Student: The target is the catalytic subunit of bacterial dihydroorotate dehydrogenase B (NAD(+)).

Target sequence: MSIKLSPFFSSITAMTRKLDAAGADGLVLFNRFYQPDIDLETLEVKPGVVLSSSSDLRLPLRWIAILHGKLQASLAGTTGVHTAADAVKLIMAGADVAQMCAALLVNGPAHLGKVLKDMQAWMEKNGYESVDKMKGSMSQKNVAEPAAYERANYIKALNQYKIK

Starting binder: RRRLFRVVNLAFDLAFDVLRRARDDDDDDESYTRREGGIRINYERIRIKKSNIYVLLFKIEDDDDDDEFTVAILVFPRRRR

Folding the sequences together gives this model.
Amino acid sequence: MSIKLSPFFSSITAMTRKLDAAGADGLVLFNRFYQPDIDLETLEVKPGVVLSSSSDLRLPLRWIAILHGKLQASLAGTTGVHTAADAVKLIMAGADVAQMCAALLVNGPAHLGKVLKDMQAWMEKNGYESVDKMKGSMSQKNVAEPAAYERANYIKALNQYKIK
Amino acid sequence: RRRLFRVVNLAFDLAFDVLRRARDDDDDDESYTRREGGIRINYERIRIKKSNIYVLLFKIEDDDDDDEFTVAILVFPRRRR
């Protein structure tokens, strides 16, 4: 049984631990959400969903890295996978599954072959035989500075921009 | 369009099933076509043995809108011995 999660819960950690304890096989981070717009020509609320881009990857990436190794359930990332780099980042964070949809809509279905070829090339260049050795290598559990994934580092991140 | 979201949910259930079954030697490629509520689903599962990645490819056709969508689900199982 897989469960899609909204990013708008007050405690994603608490929610995911409850679902894992209830026997969820997999957790999907994150469900698409409604992004209405206002049409200034008609003065109406325009229903819509914005297609993801690689910048949208950062939210599922962070939470997969935090949760990896802390749950029995498998983890899936659903948003922002467009390139081989995007997929590699999710694997290294600890994803068991990655979805690619928006990239195929934008670039056509042949884009999948390019992504897979580029992933293979990246893995060969960096000495990874298979995804086994990559998975979770950059998760919170496994990185030198686990606190880098926590919200409290927001001020530190802003100060880094001020340095240069 | 809401029917498309149901199909994507089923795709993740299949992906998690592949994760469980990838621990067995039954990893041959497979494909089939399925119809559900005015939606045609062409499913294909391919294993890339060198990297140990499974690709679940779904081509989804909605008869009502003449829309066609492709979703790829990449599965990253662990090797078992």
């Amino acid at each position: 049984m897989s469960i899609k999660l909204s990013p708008f819960f007050s405690s994603i950690t608490a929610m995911t631990r409850k679902l894992d304890a209830a026997g969820a096989d997999g957790l999907v981070l994150f469900n698409r959400f409604y992004q209405p717009d206002i049409d200034l020509e008609t003065l109406e609320v325009k229903p819509g969903v914005v297609l993801s881009s690689s910048s949208d990857l950062r939210l599922p990436l962070r939470w997969i890295a935090i949760l990896h190794g802390k749950l029995q359930a498998s983890l899936a990332g659903t948003t922002g996978v467009h390139t081989a780099a995007d997929a590699v980042k999710l694997i290294m964070a600890g994803a068991d599954v990655a979805q690619m949809c928006a990239a195929l809509l934008v670039n056509g279905p042949a884009h999948l072959g390019k992504v897979l070829k580029d992933m293979q090339a990246w893995m060969e260049k960096n000495g990874y035989e298979s995804v086994d050795k990559m998975k979770g290598s950059m998760s919170q559990k496994n990185v030198a500075e686990p606190a880098a994934y926590e919200r409290a580092n927001y001020i530190k991140a802003l100060n880094q921009y001020k340095i240069k | 369009r809401r029917r498309l979201f149901r199909v994507v949910n089923l795709a993740f259930d299949l992906a998690f099933d592949v994760l469980r079954r990838a621990r067995d030697d039954d990893d041959d490629d497979e494909s089939y076509t399925r119809r559900e509520g005015g939606i045609r689903i062409n499913y294909e599962r391919i294993r890339i043995k060198k990297s140990n990645i499974y690709v679940l490819l779904f081509k989804i056709e909605d008869d009502d809108d003449d829309d066609e969508f492709t979703v790829a689900i990449l599965v990253f199982p662990r090797r078992r011995r």

Tutor: All structures and binding outcomes here are computer predictions, not measurements.

Student: What does T70L/I73Y do in the binder's fourth strand?

Tutor: It is expected to enhance affinity, and becomes the parent sequence. Leu70 lies against the target's Leu104 and Pro109 as threonine did, offering them a more hydrophobic surface. Ile73 touched only the target's Gln99, whereas Tyr73 hydrogen-bonds to it and also reaches Val97. Either edit could be responsible.

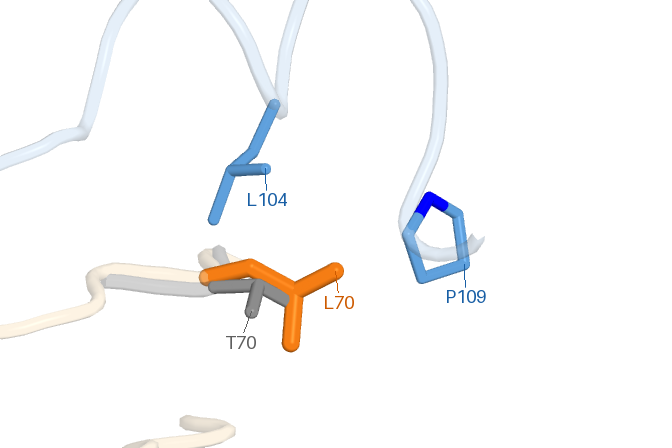
T70L beside the target's Leu104 and Pro109, with the old side chain gray, the new one orange and target residues blue. Here and below, any dashes link polar atoms that lie close in one sampled model; a bond that most other predictions lack is treated as absent in the text.

Student: And Y73V, at one of those positions?

Tutor: That should reduce affinity, so Tyr73 stays. Valine only grazes the target's strand from Val97 to Gln99 and has no side-chain group for the hydrogen bond. Tyrosine's reach and hydroxyl probably both help.

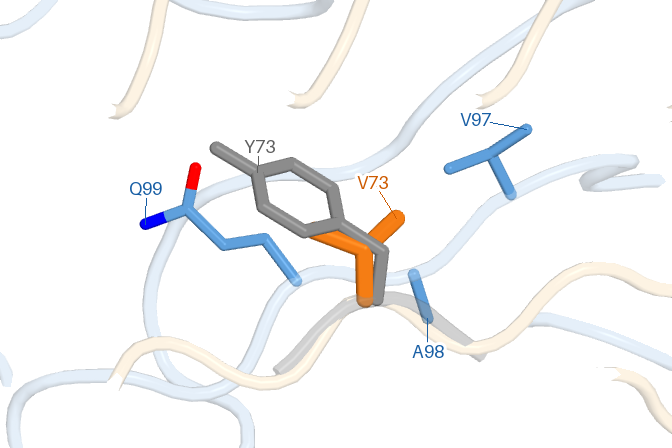
Y73V with the target's Val97, Ala98 and Gln99.

Student: What about R47P, in the second strand?

Tutor: Predicted affinity falls, and the edit is dropped. Neither residue has a lasting target contact, but proline lacks a backbone NH and may distort the strand. That would fit the loss of the salt bridge from the binder's Lys50 to the target's Glu124.

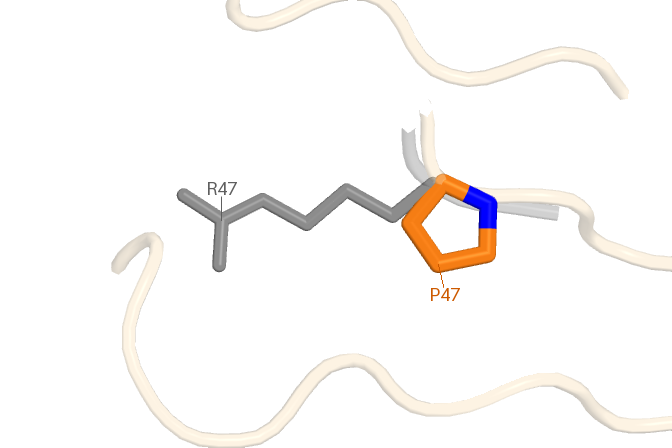
R47P, with no target residue close enough to draw.

Student: How does V71D/Y73V fare?

Tutor: The pair is expected to reduce affinity and is discarded. In the fourth strand, Val71 rested against the target's Gln99 and Cys101; aspartate gives up Cys101 but hydrogen-bonds to Gln99. Val73 again lacks tyrosine's hydrogen bond and its packing against the target's Val97. Y73V was unfavorable alone, so Asp71 need not be at fault.

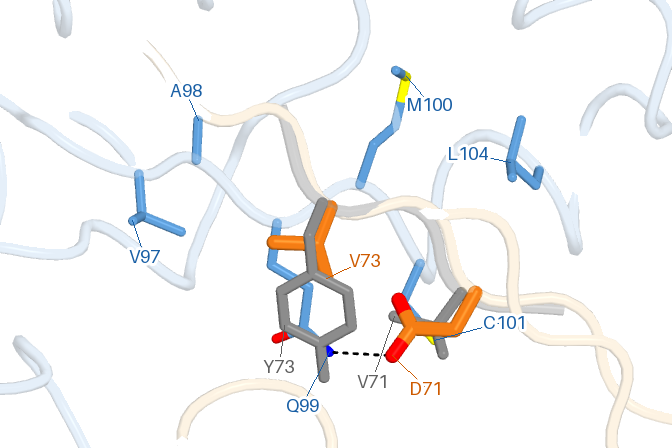
V71D/Y73V with the target's stretch from Val97 to Cys101, and Leu104.

Student: Suppose the edits are I48M/V71D.

Tutor: Predicted affinity is about unchanged, and the parent sequence stands. Met48, in the second strand, keeps isoleucine's contact with the target's Leu116 and extends to Gln120. Asp71 makes the same trade as before, which appears tolerable with Tyr73 present.

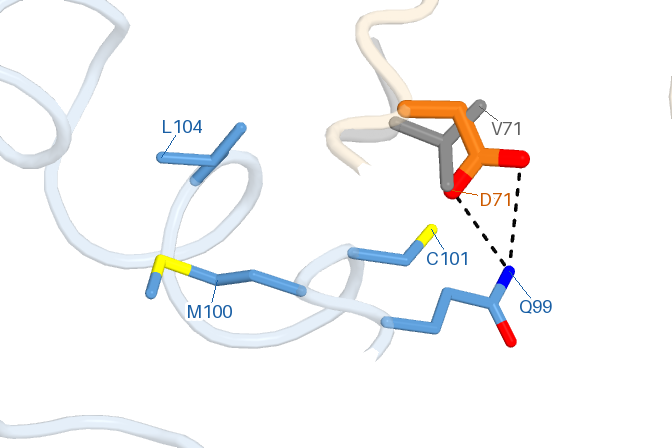
V71D with the target's Gln99, Met100, Cys101 and Leu104.

Student: What comes of V55F/R78A?

Tutor: Reduced affinity is expected, so neither is kept. In the third strand, Phe55 touches the target's Leu112 as well as Leu116, which valine already met. In the tail, Arg78 hydrogen-bonded to the backbone of the target's Asp132 and lay along Lys135, despite their like charges; alanine hardly reaches either. The cause could be those lost contacts or the ring's bulk.

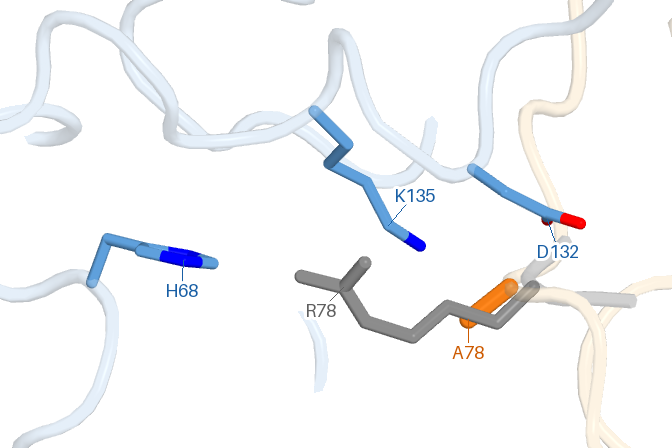
R78A with the target's His68, Asp132 and Lys135.

Student: And F69L/R78S?

Tutor: No real change in affinity is predicted, and the parent sequence remains. Leu69, in the fourth strand, keeps phenylalanine's contact with the target's Cys101 and adds Leu105. Ser78 replaces arginine's contacts with a hydrogen bond to the target's Lys135. A small polar residue may suffice there, though the edits could offset each other.

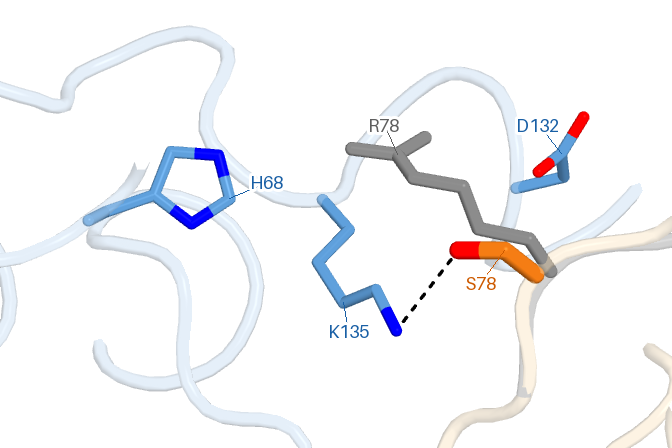
R78S with the target's His68, Asp132 and Lys135.

Student: What happens with I53K/L74F?

Tutor: It is expected to reduce affinity greatly and is set aside. Ile53, in the third strand, sat against the target's Val131, and Leu74, in the fourth, paired its backbone with the target's Ala98. The variant cannot be placed reliably, so its contacts are unknown. A charge against a hydrophobic patch or a ring crowding the strand pairing could each explain it.

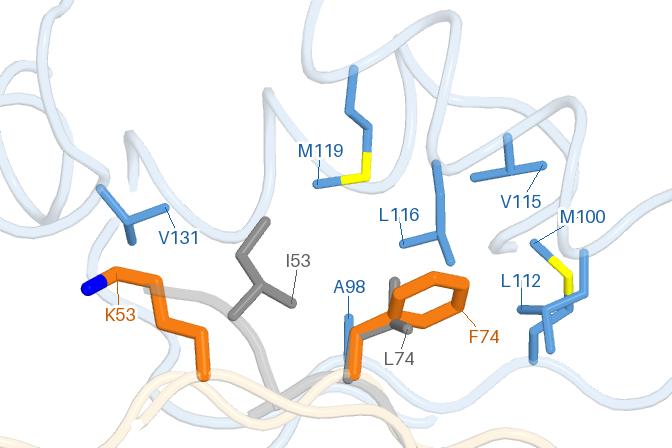
L74F and I53K with target residues including Ala98, Met100, Leu112, Leu116, Met119 and Val131.

Student: How about N52Q/F76K?

Tutor: Predicted affinity drops sharply, so both are rejected. Gln52, in the third strand, settles against the target's Ser130, which asparagine only brushed. Phe76, just past the fourth strand, nestled among the target's Ile91, Asp96, Val97, Ala98 and Val131, with backbone hydrogen bonds to Asp96 and Lys135. Lysine loses nearly all of this, and contacts along the binder's helix shift too. Replacing the ring with a charge is the likelier cause, though it is not tested alone.

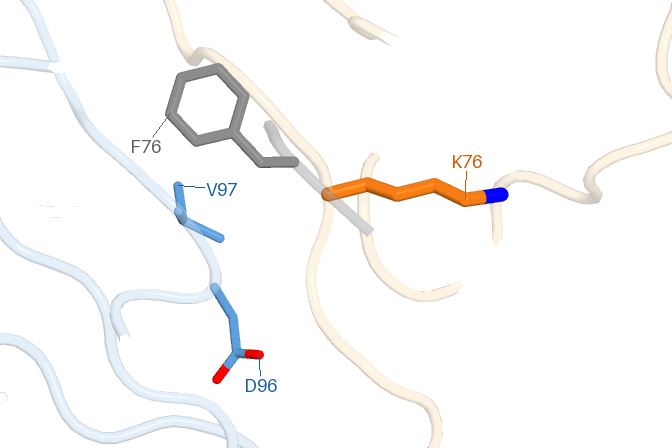
F76K with the target's Asp96 and Val97, the old binder laid onto the new pose.

Student: What does I48M do by itself?

Tutor: Expected affinity stays about level, and Ile48 is retained. Methionine again meets the target's Leu116 and Gln120, so either hydrophobic side chain seems adequate. This also suggests V71D was close to neutral when paired with it.

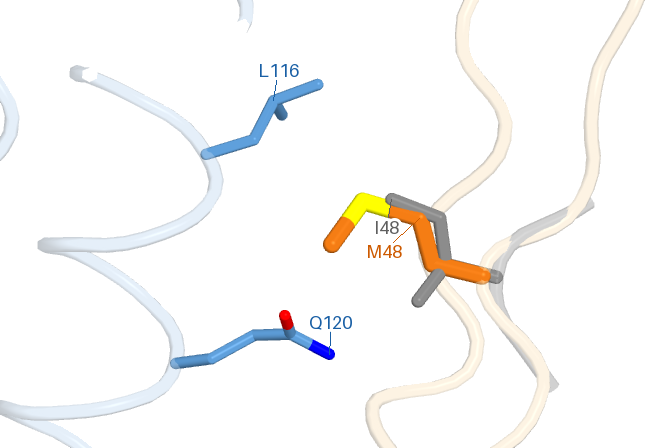
I48M with the target's Leu116 and Gln120.

Student: And I46V, along the same strand?

Tutor: It makes little difference to predicted affinity and is not adopted. Neither residue stays in touch with the target, and both are branched side chains suited to strands.

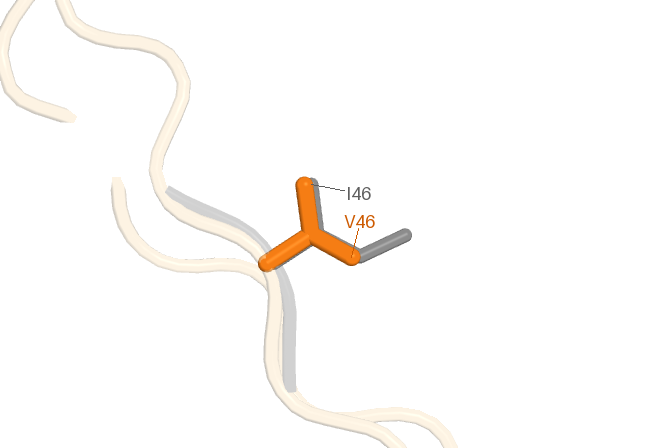
I46V, with no target residue near enough to draw.

Student: What is the outcome for A11T/F69L?

Tutor: This pair is expected to enhance affinity, giving a new parent sequence. Position 11, in the binder's helix, has no stable target contact before or after. Leu69 again adds the target's Leu105 to Cys101, while the binder's Val55 gains the target's Leu112 and its Leu74 gains Met119. Closer hydrophobic packing may help, but F69L brought no net gain alongside R78S, so neither edit can take sole credit.

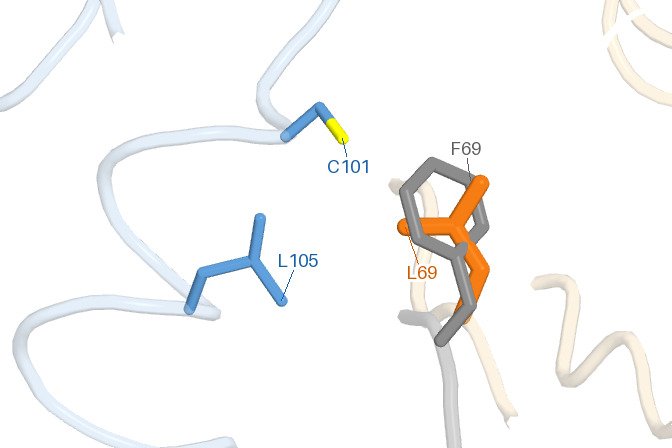
F69L with the target's Cys101 and Leu105.

Student: What about D13Y/K50L?

Tutor: The prediction is reduced affinity, and the parent sequence holds. Asp13, in the helix, hydrogen-bonded to the side chain and backbone of the target's Ser2, which tyrosine merely skims. Lys50, in a loop, formed a salt bridge with the target's Glu124, which leucine cannot do. Both edits remove polar pairings, and either loss may matter.

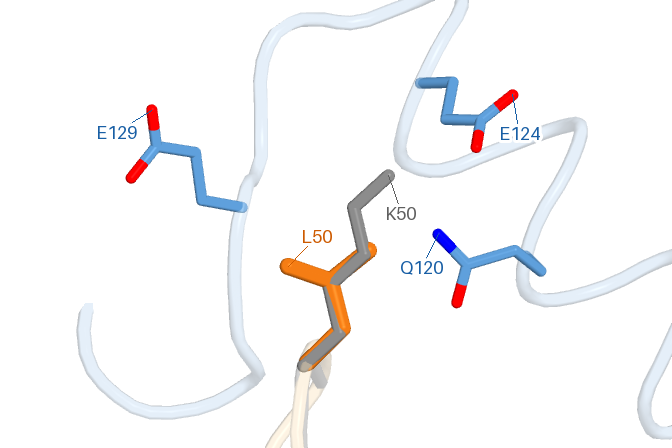
K50L with the target's Gln120, Glu124 and Glu129.

Student: How does the loop edit D27V turn out?

Tutor: It is expected to enhance affinity and joins the parent sequence. Neither residue holds a target contact. Elsewhere, the binder's Lys50 now also rests against the target's Glu124, and its Arg78 hydrogen-bonds to the backbone of the target's Lys135, while some other contacts disappear. These shifts do not clearly explain the gain.

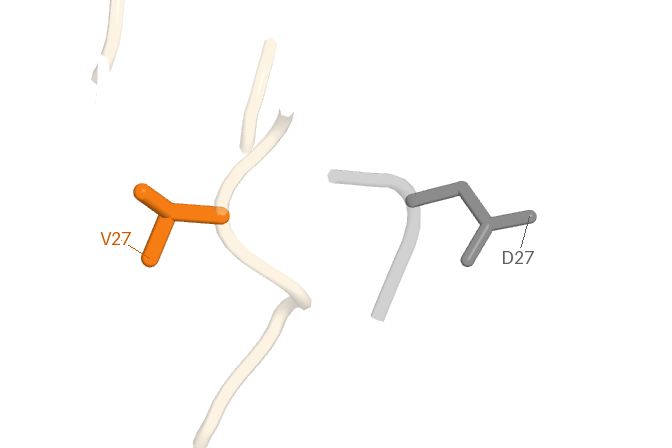
D27V, with the old binder laid onto the new pose and no target residue close enough to draw.

Student: And V75N, in the fourth strand?

Tutor: A large reduction in affinity is expected, so Val75 stays. Valine lay against the target's Val97, whereas asparagine makes only glancing contact with it and Asp96. A polar amide suits that hydrophobic neighbor poorly, and asparagine is less suited to strands, so it may also unsettle the backbone pairing nearby.

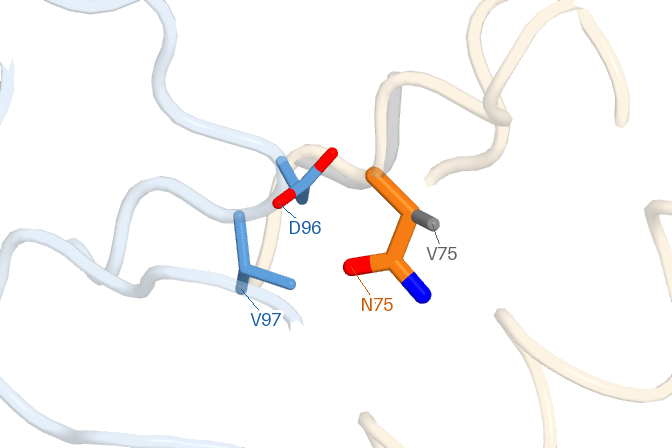
V75N with the target's Asp96 and Val97.

Student: Which design comes out best overall?

Tutor: The one carrying A11T/D27V/F69L/T70L/I73Y. It is expected to bind far better than the start, and its modelled interface is confident.

Its sequence: RRRLFRVVNLTFDLAFDVLRRARDDDVDDESYTRREGGIRINYERIRIKKSNIYVLLFKIEDDDDDDELLVAYLVFPRRRR

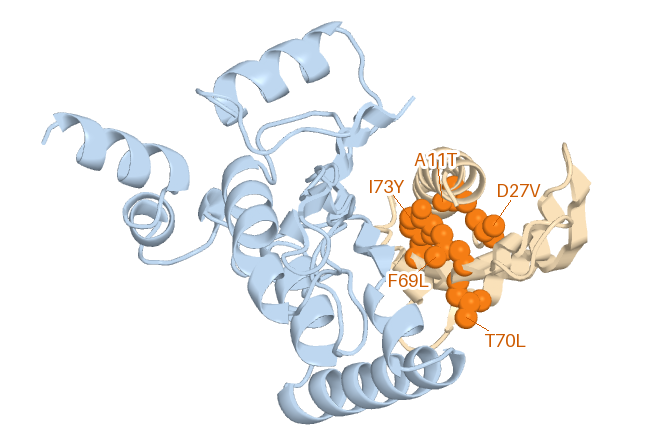
The final complex, with the target pale blue, the binder pale orange and side chains that differ from the start as orange spheres.

Student: What does this target want from a binder?

Tutor: The predictions favor a strand running alongside the target's own, with the backbones of the binder's Ala72, Leu74 and Phe76 bonded to the target's Met100, Ala98 and Asp96. On that stretch they favor tyrosine at 73 for the target's Val97 and Gln99, valine at 75 for Val97, and phenylalanine at 76 for the hydrophobic pocket by Ile91 and Val131. The best design also has leucines at 69 and 70, by the target's Cys101, Leu104 and Pro109.

Around this, the binder's Ile48, Ile53 and Val55 cover the target's Leu112, Leu116 and Val131. Its Phe12 and Phe16 lie across the target's sheet around Val28 and Ala76, though no trial varies them. At the edges, the predictions favor keeping the binder's Asp13 for the target's Ser2 and its Lys50 for Glu124. Binder positions 46, 48 and 71 appear to allow some variation.

They argue against valine at 73, asparagine at 75 and proline at 47. On the less certain evidence of paired edits, they also discourage charge at 53 or 76, bulky rings at 55 or 74, and alanine at 78.